Biochemist: The target is an HdeA family protein from Hyphomicrobiales: MTGRFPKIALAAFAGLACALPAAAQDEPVINMQDIDCRTMLKMGGDEQAYTLLYFHGYVSGTKADMVFNGPAFREATDKIMDFCIDNPSAALMEGFEKNR

The starting minibinder is: MSERMREIAEIIERIFSPVDLALKRAALFGDADLLERLMRRYGISEEEVERRLERFDRLVEFVMREEGISPDEFAEALQESFRRVLRRLGLAD

Predicted starting complex, target first:
Amino acid sequence: MTGRFPKIALAAFAGLACALPAAAQDEPVINMQDIDCRTMLKMGGDEQAYTLLYFHGYVSGTKADMVFNGPAFREATDKIMDFCIDNPSAALMEGFEKNR
Amino acid sequence: MSERMREIAEIIERIFSPVDLALKRAALFGDADLLERLMRRYGISEEEVERRLERFDRLVEFVMREEGISPDEFAEALQESFRRVLRRLGLAD
């Protein structure tokens, strides 16, 4: 595991001339364990929402949980946000592990 | 308004949700009509409003620390963000 923050992953979407290798020029490949709380907290609203939903889906998948419980989802998300505000250098996944 | 304040307002609008900004404006200005309209439109209970506003304030401290923004700068830029968000939500006069 790299343990590095996704630096400027969204800014890396910019395409380059054909002189560069074709790999990964359109969309970054990101390990979820490399996303930290600071990065998540600084995301724009839509990107942040999509990121949190993706992590929620991953965690539900690992538990074979097919039930969407709206109140529990909101409560867990609030706790994850609180955890991240208090621990910006922590991995975002740690917030999910502690509150899902 | 200065270029610095516009830059800060843009940071605020990227990080804070439009609904949370509108809730904060309603609470800060004591605008009970706006608060009630937001609660009805988005299905938000009083308890949830309190929860979101408490998180808003903690997130403000995080943003000021991360971006090197003084309380005076943040407060000034926040007024511009409040104006923009009401227009975006269709709640401006």

All structures and binding effects here are inferred by computation, not observed.

The first round is E54R, where the binder's Glu54, in helix 4, has no steady target contact. What happens?

Structural biologist: It is superior by the score and becomes the current lead. Arg54 forms a salt bridge with the target's Asp82, so matching that acidic surface probably helps. The binder's Arg51 and Arg65 also gain contacts.

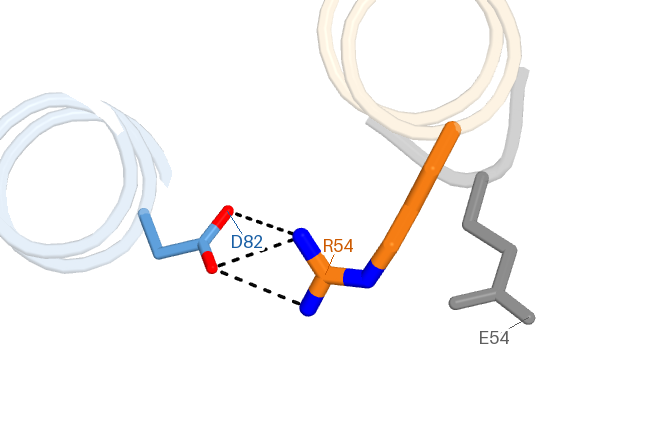
E54R near the target's Asp82, with the old side chain gray, the new one orange and target residues blue. Throughout, dashed lines are the polar contacts of just the one model drawn; a bond that most other predictions lack is treated as absent in the text.

Biochemist: Next is L59W. Leu59, on the same helix, rests against the target's Met81 and Ile85.

Structural biologist: By the score, it is inferior. Trp59 reaches the target's Leu41 and Gln48 and hydrogen-bonds to the Leu41 backbone, but leaves Ile85, as does the binder's Arg65. The bulky ring may shift the helix.

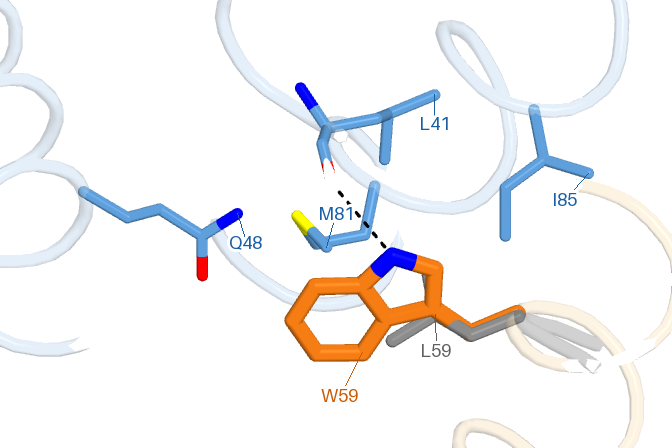
L59W with the target's Leu41, Gln48, Met81 and Ile85.

Biochemist: And F62A? Phe62 lies against the target's Leu41, Lys42, Ile85 and Pro88.

Structural biologist: Far inferior by the score, with no reliable binding arrangement predicted. A methyl group presumably cannot cover this largely nonpolar patch.

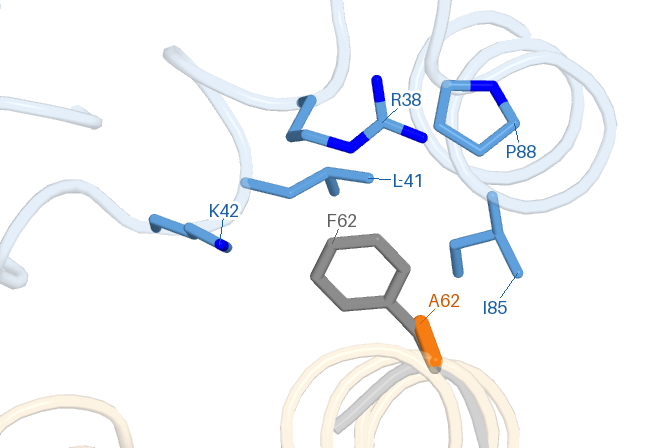
F62A laid onto the earlier pose, with the target's Arg38, Leu41, Lys42, Ile85 and Pro88.

Biochemist: What about R14K/A75R? Arg14, in helix 1, hydrogen-bonds to the backbone of the target's Lys42, while Ala75, in helix 5, has no lasting contact.

Structural biologist: The pair is superior by the score and is carried forward. Lys14 settles against the target's loop at Gly44, Arg75 makes no steady contact, and Phe62 loses the target's Pro88. This round alone cannot divide the credit.

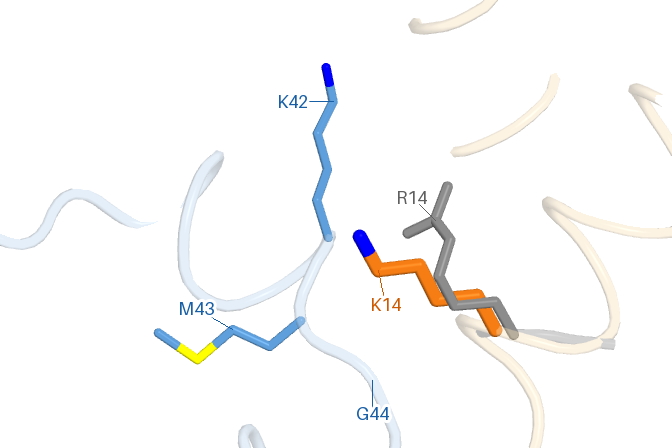
R14K with the target's Lys42, Met43 and Gly44.

Biochemist: Then K14R, which restores arginine where lysine touches the target's Gly44?

Structural biologist: That is inferior by the score. Arg14 only grazes Gly44. Since Arg75 stays, this isolates a preference for lysine, whose slimmer tip may fit the loop better.

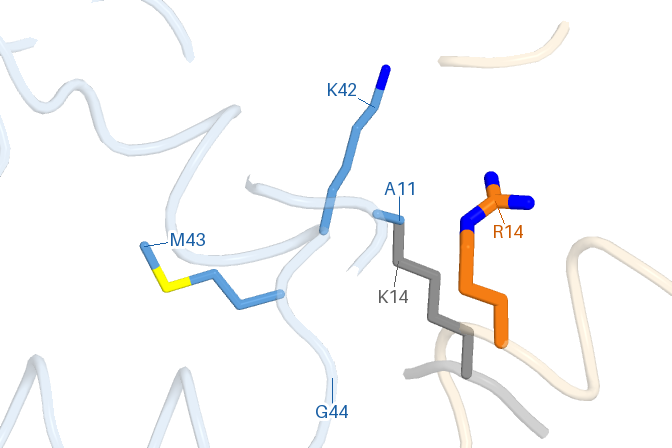
K14R with the target's Ala11, Lys42, Met43 and Gly44.

Biochemist: How does R65L fare? Arg65 hydrogen-bonds to the backbone of the target's Ile85.

Structural biologist: It comes out inferior by the score. Leu65 has no stable contact, and Phe62 trades the target's Ile85 for Pro88. Leucine's side chain cannot donate a hydrogen bond, which likely matters here.

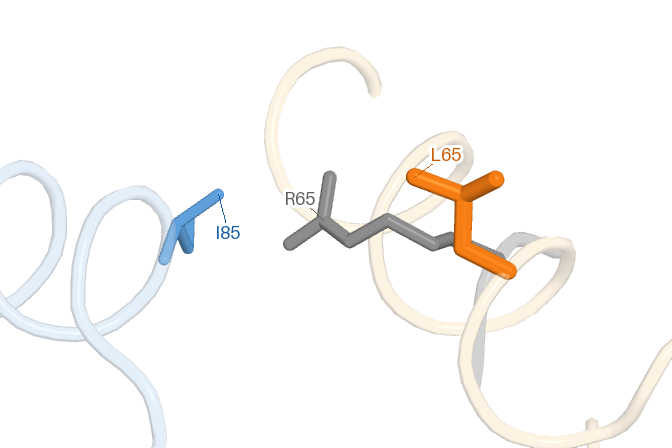
R65L with the target's Ile85.

Biochemist: Now R58Y. Arg58 forms salt bridges with the target's Asp82 and Asp86 and leans on Ile85.

Structural biologist: The variant is far inferior by the score, and its placement on the target is uncertain. Neutral tyrosine probably cannot substitute for a positive charge serving two carboxylates.

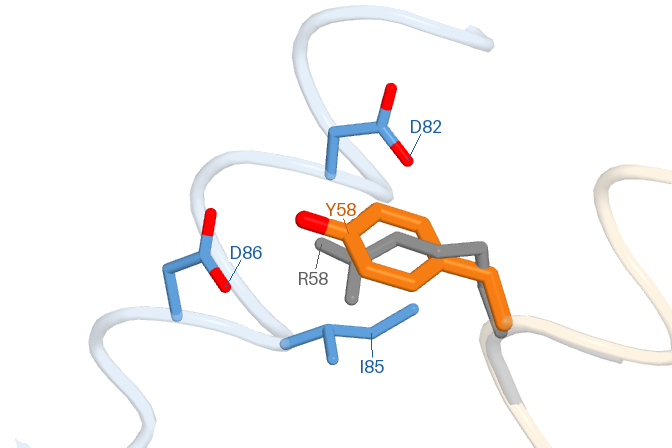
R58Y laid onto the earlier pose, with the target's Asp82, Ile85 and Asp86.

Biochemist: What of K14I/L59Y? Lys14 touches the target's Gly44, and Leu59 its Met81 and Ile85.

Structural biologist: Together they are inferior by the score. Ile14 makes a backbone-to-backbone hydrogen bond with the target's Gly45. Tyr59 touches Leu41 and Met81 and hydrogen-bonds to Gln48 and the Leu41 backbone. This echoes Trp59, though either replacement could be responsible.

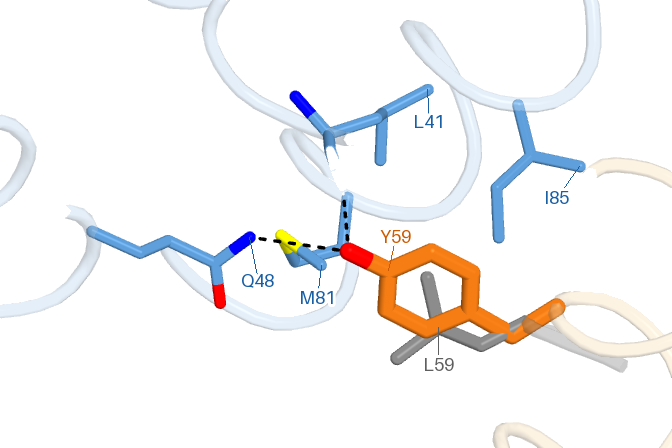
L59Y with the target's Leu41, Gln48, Met81 and Ile85.

Biochemist: Next comes R51N/R54H. Arg51 pairs with the target's Asp78 and lies along Arg74, hydrogen-bonding to its backbone despite their like charges. Arg54 here only brushes Asp78 and Asp82.

Structural biologist: By the score, this pair is inferior. Neither new residue holds a contact, and Phe62 and Arg65 both lose the target's Ile85. Shorter, largely neutral side chains may miss the aspartates, but their effects cannot be separated.

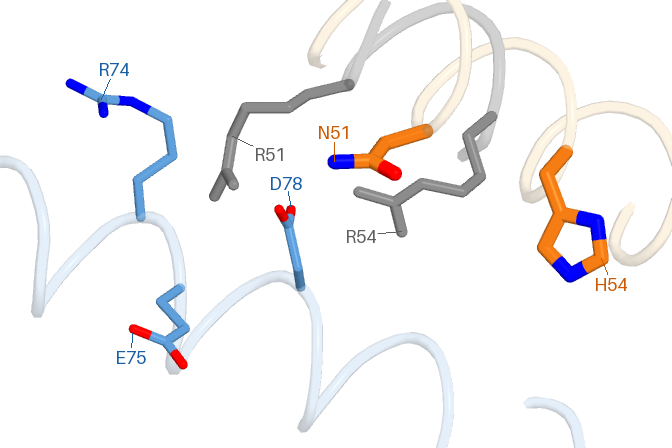
R51N/R54H with the target's Arg74, Glu75 and Asp78.

Biochemist: And E67K, where Glu67 has a salt bridge to the target's Lys42?

Structural biologist: It is inferior by the score. Lys67 sits close to Lys42, probably turning attraction into repulsion.

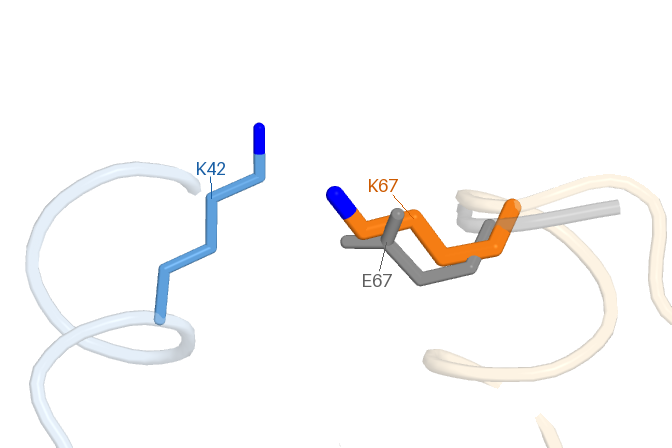
E67K with the target's Lys42.

Biochemist: What does R55N do? Arg55 forms a salt bridge with the target's Asp78 and touches Met81.

Structural biologist: It is superior by the score and joins the current lead. Asn55 hydrogen-bonds to Asp78, while Leu59 loses the target's Ile85. The contacts don't clearly explain the gain; perhaps a small amide eases crowding among the binder's Arg51, Arg54 and Arg58.

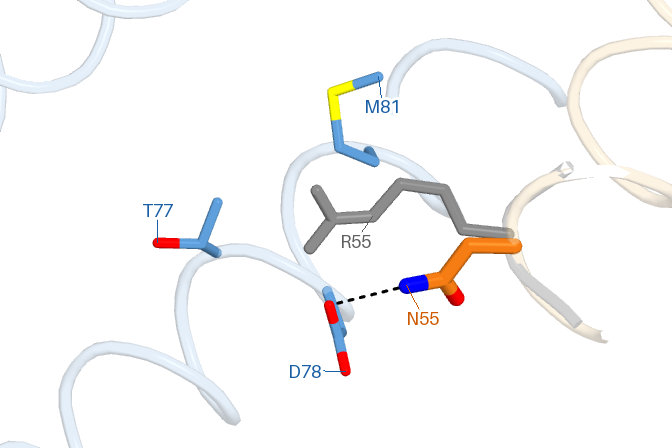
R55N with the target's Thr77, Asp78 and Met81.

Biochemist: Now R51K. Arg51 lies against the target's Arg74 and Asp78, with a salt bridge to the latter.

Structural biologist: That proves far inferior by the score. Lys51 keeps the salt bridge but not the packing. Asn55 loses its hydrogen bond, and Phe62 and Arg65 lose the target's Ile85. Arginine's broad, flat tip may help seat the whole helix.

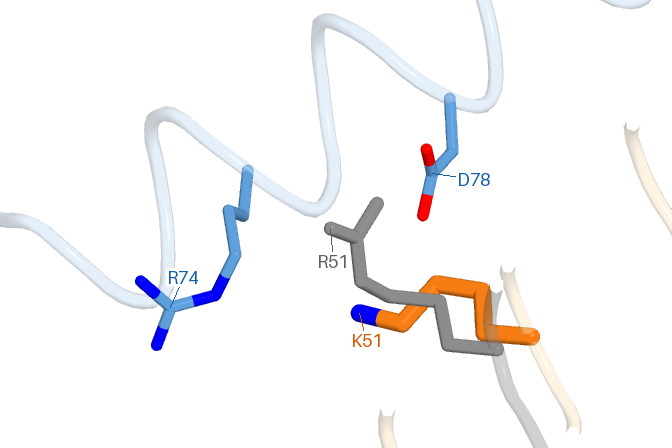
R51K with the target's Arg74 and Asp78.

Biochemist: And R54G? In the current lead, Arg54 pairs with the target's Asp82.

Structural biologist: By the score, it is far inferior. The salt bridge disappears, and Phe62 slips off the target's Ile85. Besides removing the charge, glycine may loosen the helix.

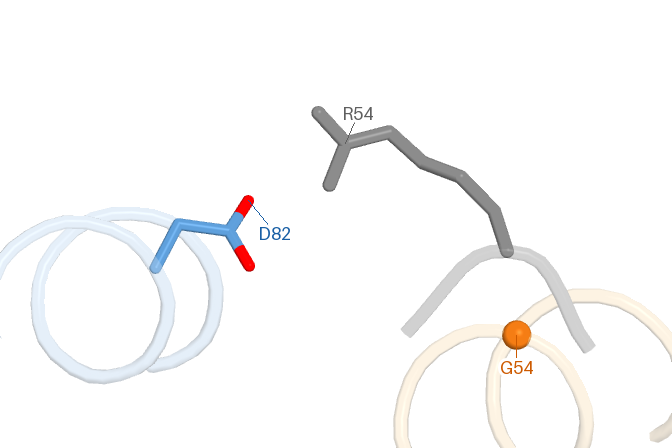
R54G with the target's Asp82.

Biochemist: What about F62L? Phe62 now covers the target's Leu41, Lys42 and Ile85.

Structural biologist: It is far inferior by the score, with no dependable model of the complex. Leucine is hydrophobic too, so the ring's size and flat face seem to matter.

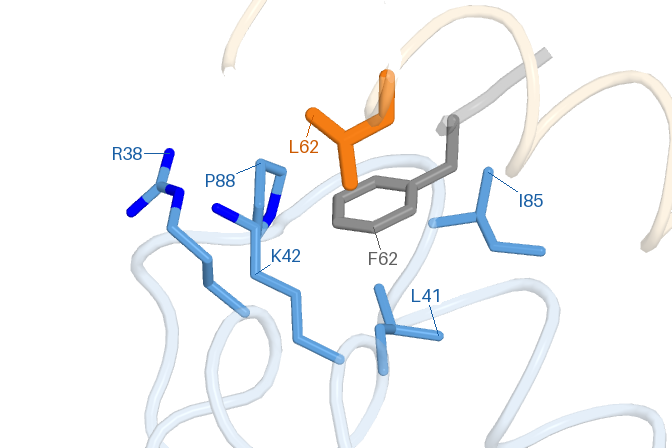
F62L with the target's Arg38, Leu41, Lys42, Ile85 and Pro88.

Biochemist: Then F62A on the current lead, removing the ring from that same patch?

Structural biologist: Again far inferior by the score, and again without a trustworthy predicted fit. The replacements adopted since the earlier attempt apparently cannot compensate for the ring.

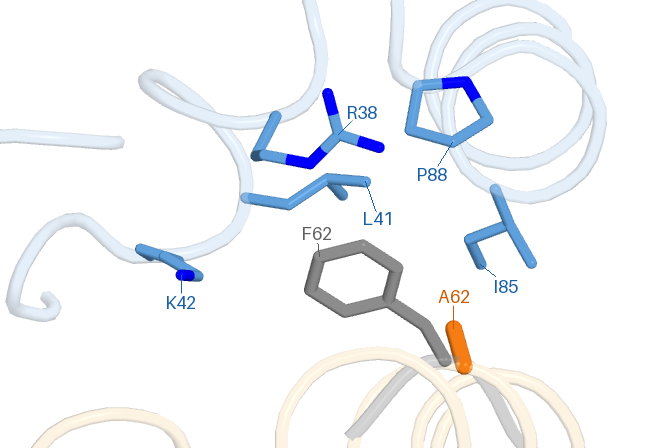
F62A laid onto the earlier pose, with the target's Arg38, Leu41, Lys42, Ile85 and Pro88.

Biochemist: Next is E48K. Glu48, in helix 4, makes only glancing contact with the target's Arg74.

Structural biologist: The result is far inferior by the score. Lys48 puts a positive charge near Arg74, which the binder's Arg51 already approaches. Repulsion is the likely cost, since charges act even without close packing.

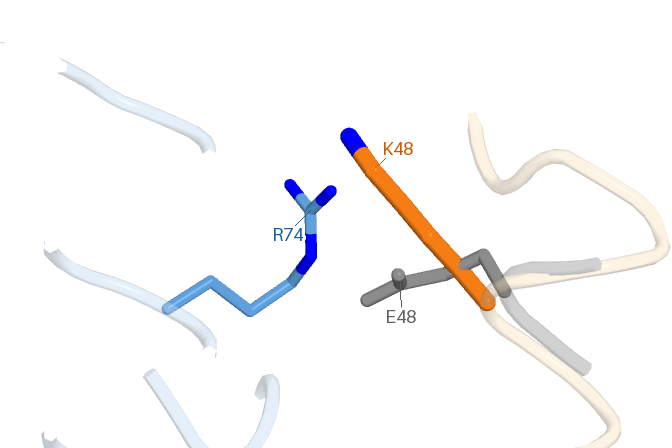
E48K with the target's Arg74.

Biochemist: And R51K/E67L? Arg51 engages the target's Arg74 and Asp78, and Glu67 its Lys42.

Structural biologist: This combination is far inferior by the score, and no convincing complex emerges. R51K alone was already costly, so leucine's share is unclear, although it cannot form the salt bridge.

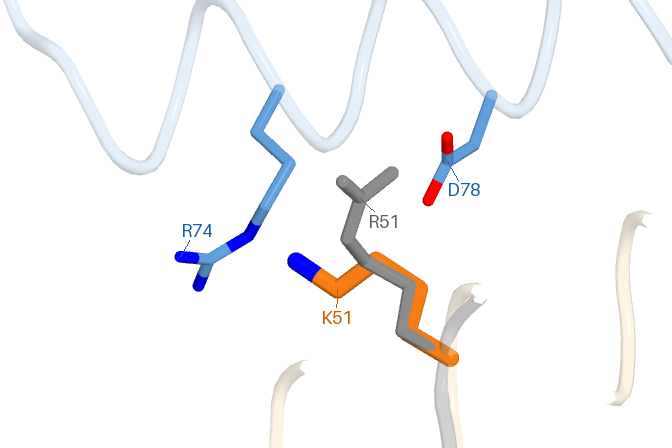
R51K laid onto the earlier pose, with the target's Arg74 and Asp78.

Biochemist: How about N55T? Asn55 hydrogen-bonds to the target's Asp78.

Structural biologist: By the score, far inferior. Thr55 scarcely reaches Asp78, Arg51 stops packing against it, and Phe62 loses the target's Ile85. Threonine's short, branched side chain probably places its hydrogen-bond donor poorly.

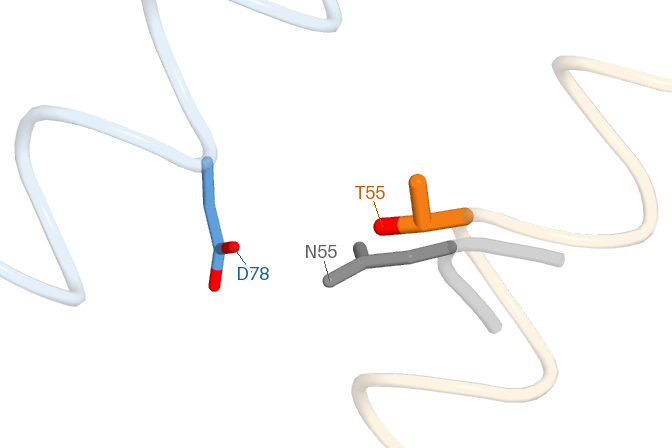
N55T with the target's Asp78.

Biochemist: And E66D? Glu66 lies against the target's Arg38 and Lys42, forming salt bridges with both.

Structural biologist: It is about level by the score, so Glu66 stays. Asp66 keeps both bridges, while Leu59 gains the target's Leu41 and Arg51 loses its packing against Asp78. The flexible basic partners seem to accept either length of acid.

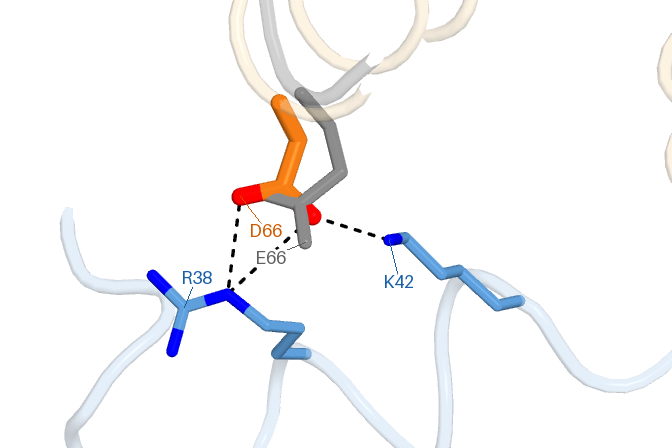
E66D with the target's Arg38 and Lys42.

Biochemist: Which design is best overall?

Structural biologist: The one carrying R14K/E54R/R55N/A75R, which is far superior to the start by the score and has a confidently predicted interface: MSERMREIAEIIEKIFSPVDLALKRAALFGDADLLERLMRRYGISEEEVERRLRNFDRLVEFVMREEGISPDEFREALQESFRRVLRRLGLAD

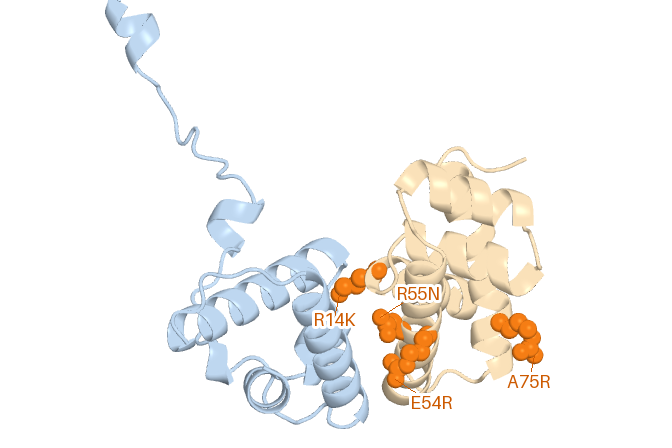
The final complex, with the target pale blue, the binder pale orange and side chains that differ from the start as orange spheres.

Biochemist: So what does this target want from a binder?

Structural biologist: The predictions favor a helix 4 with a positive stretch, an aromatic anchor and an acidic end. Arginines at binder positions 51, 54 and 58 meet the target's Asp78, Asp82 and Asp86, with asparagine at 55 also holding Asp78. Phe62 covers the target's Leu41, Lys42 and Ile85, and Arg65 bonds to the Ile85 backbone. Acids at 66 and 67 answer the target's Arg38 and Lys42, and either acid serves at 66. In helix 1, lysine is preferred to arginine at 14.

The predictions argue against shrinking Phe62, replacing those helix 4 arginines (even with lysine at 51), threonine at 55, and positive charge at 48 or 67. Large aromatics at 59 also look unfavorable, despite the new contacts they make.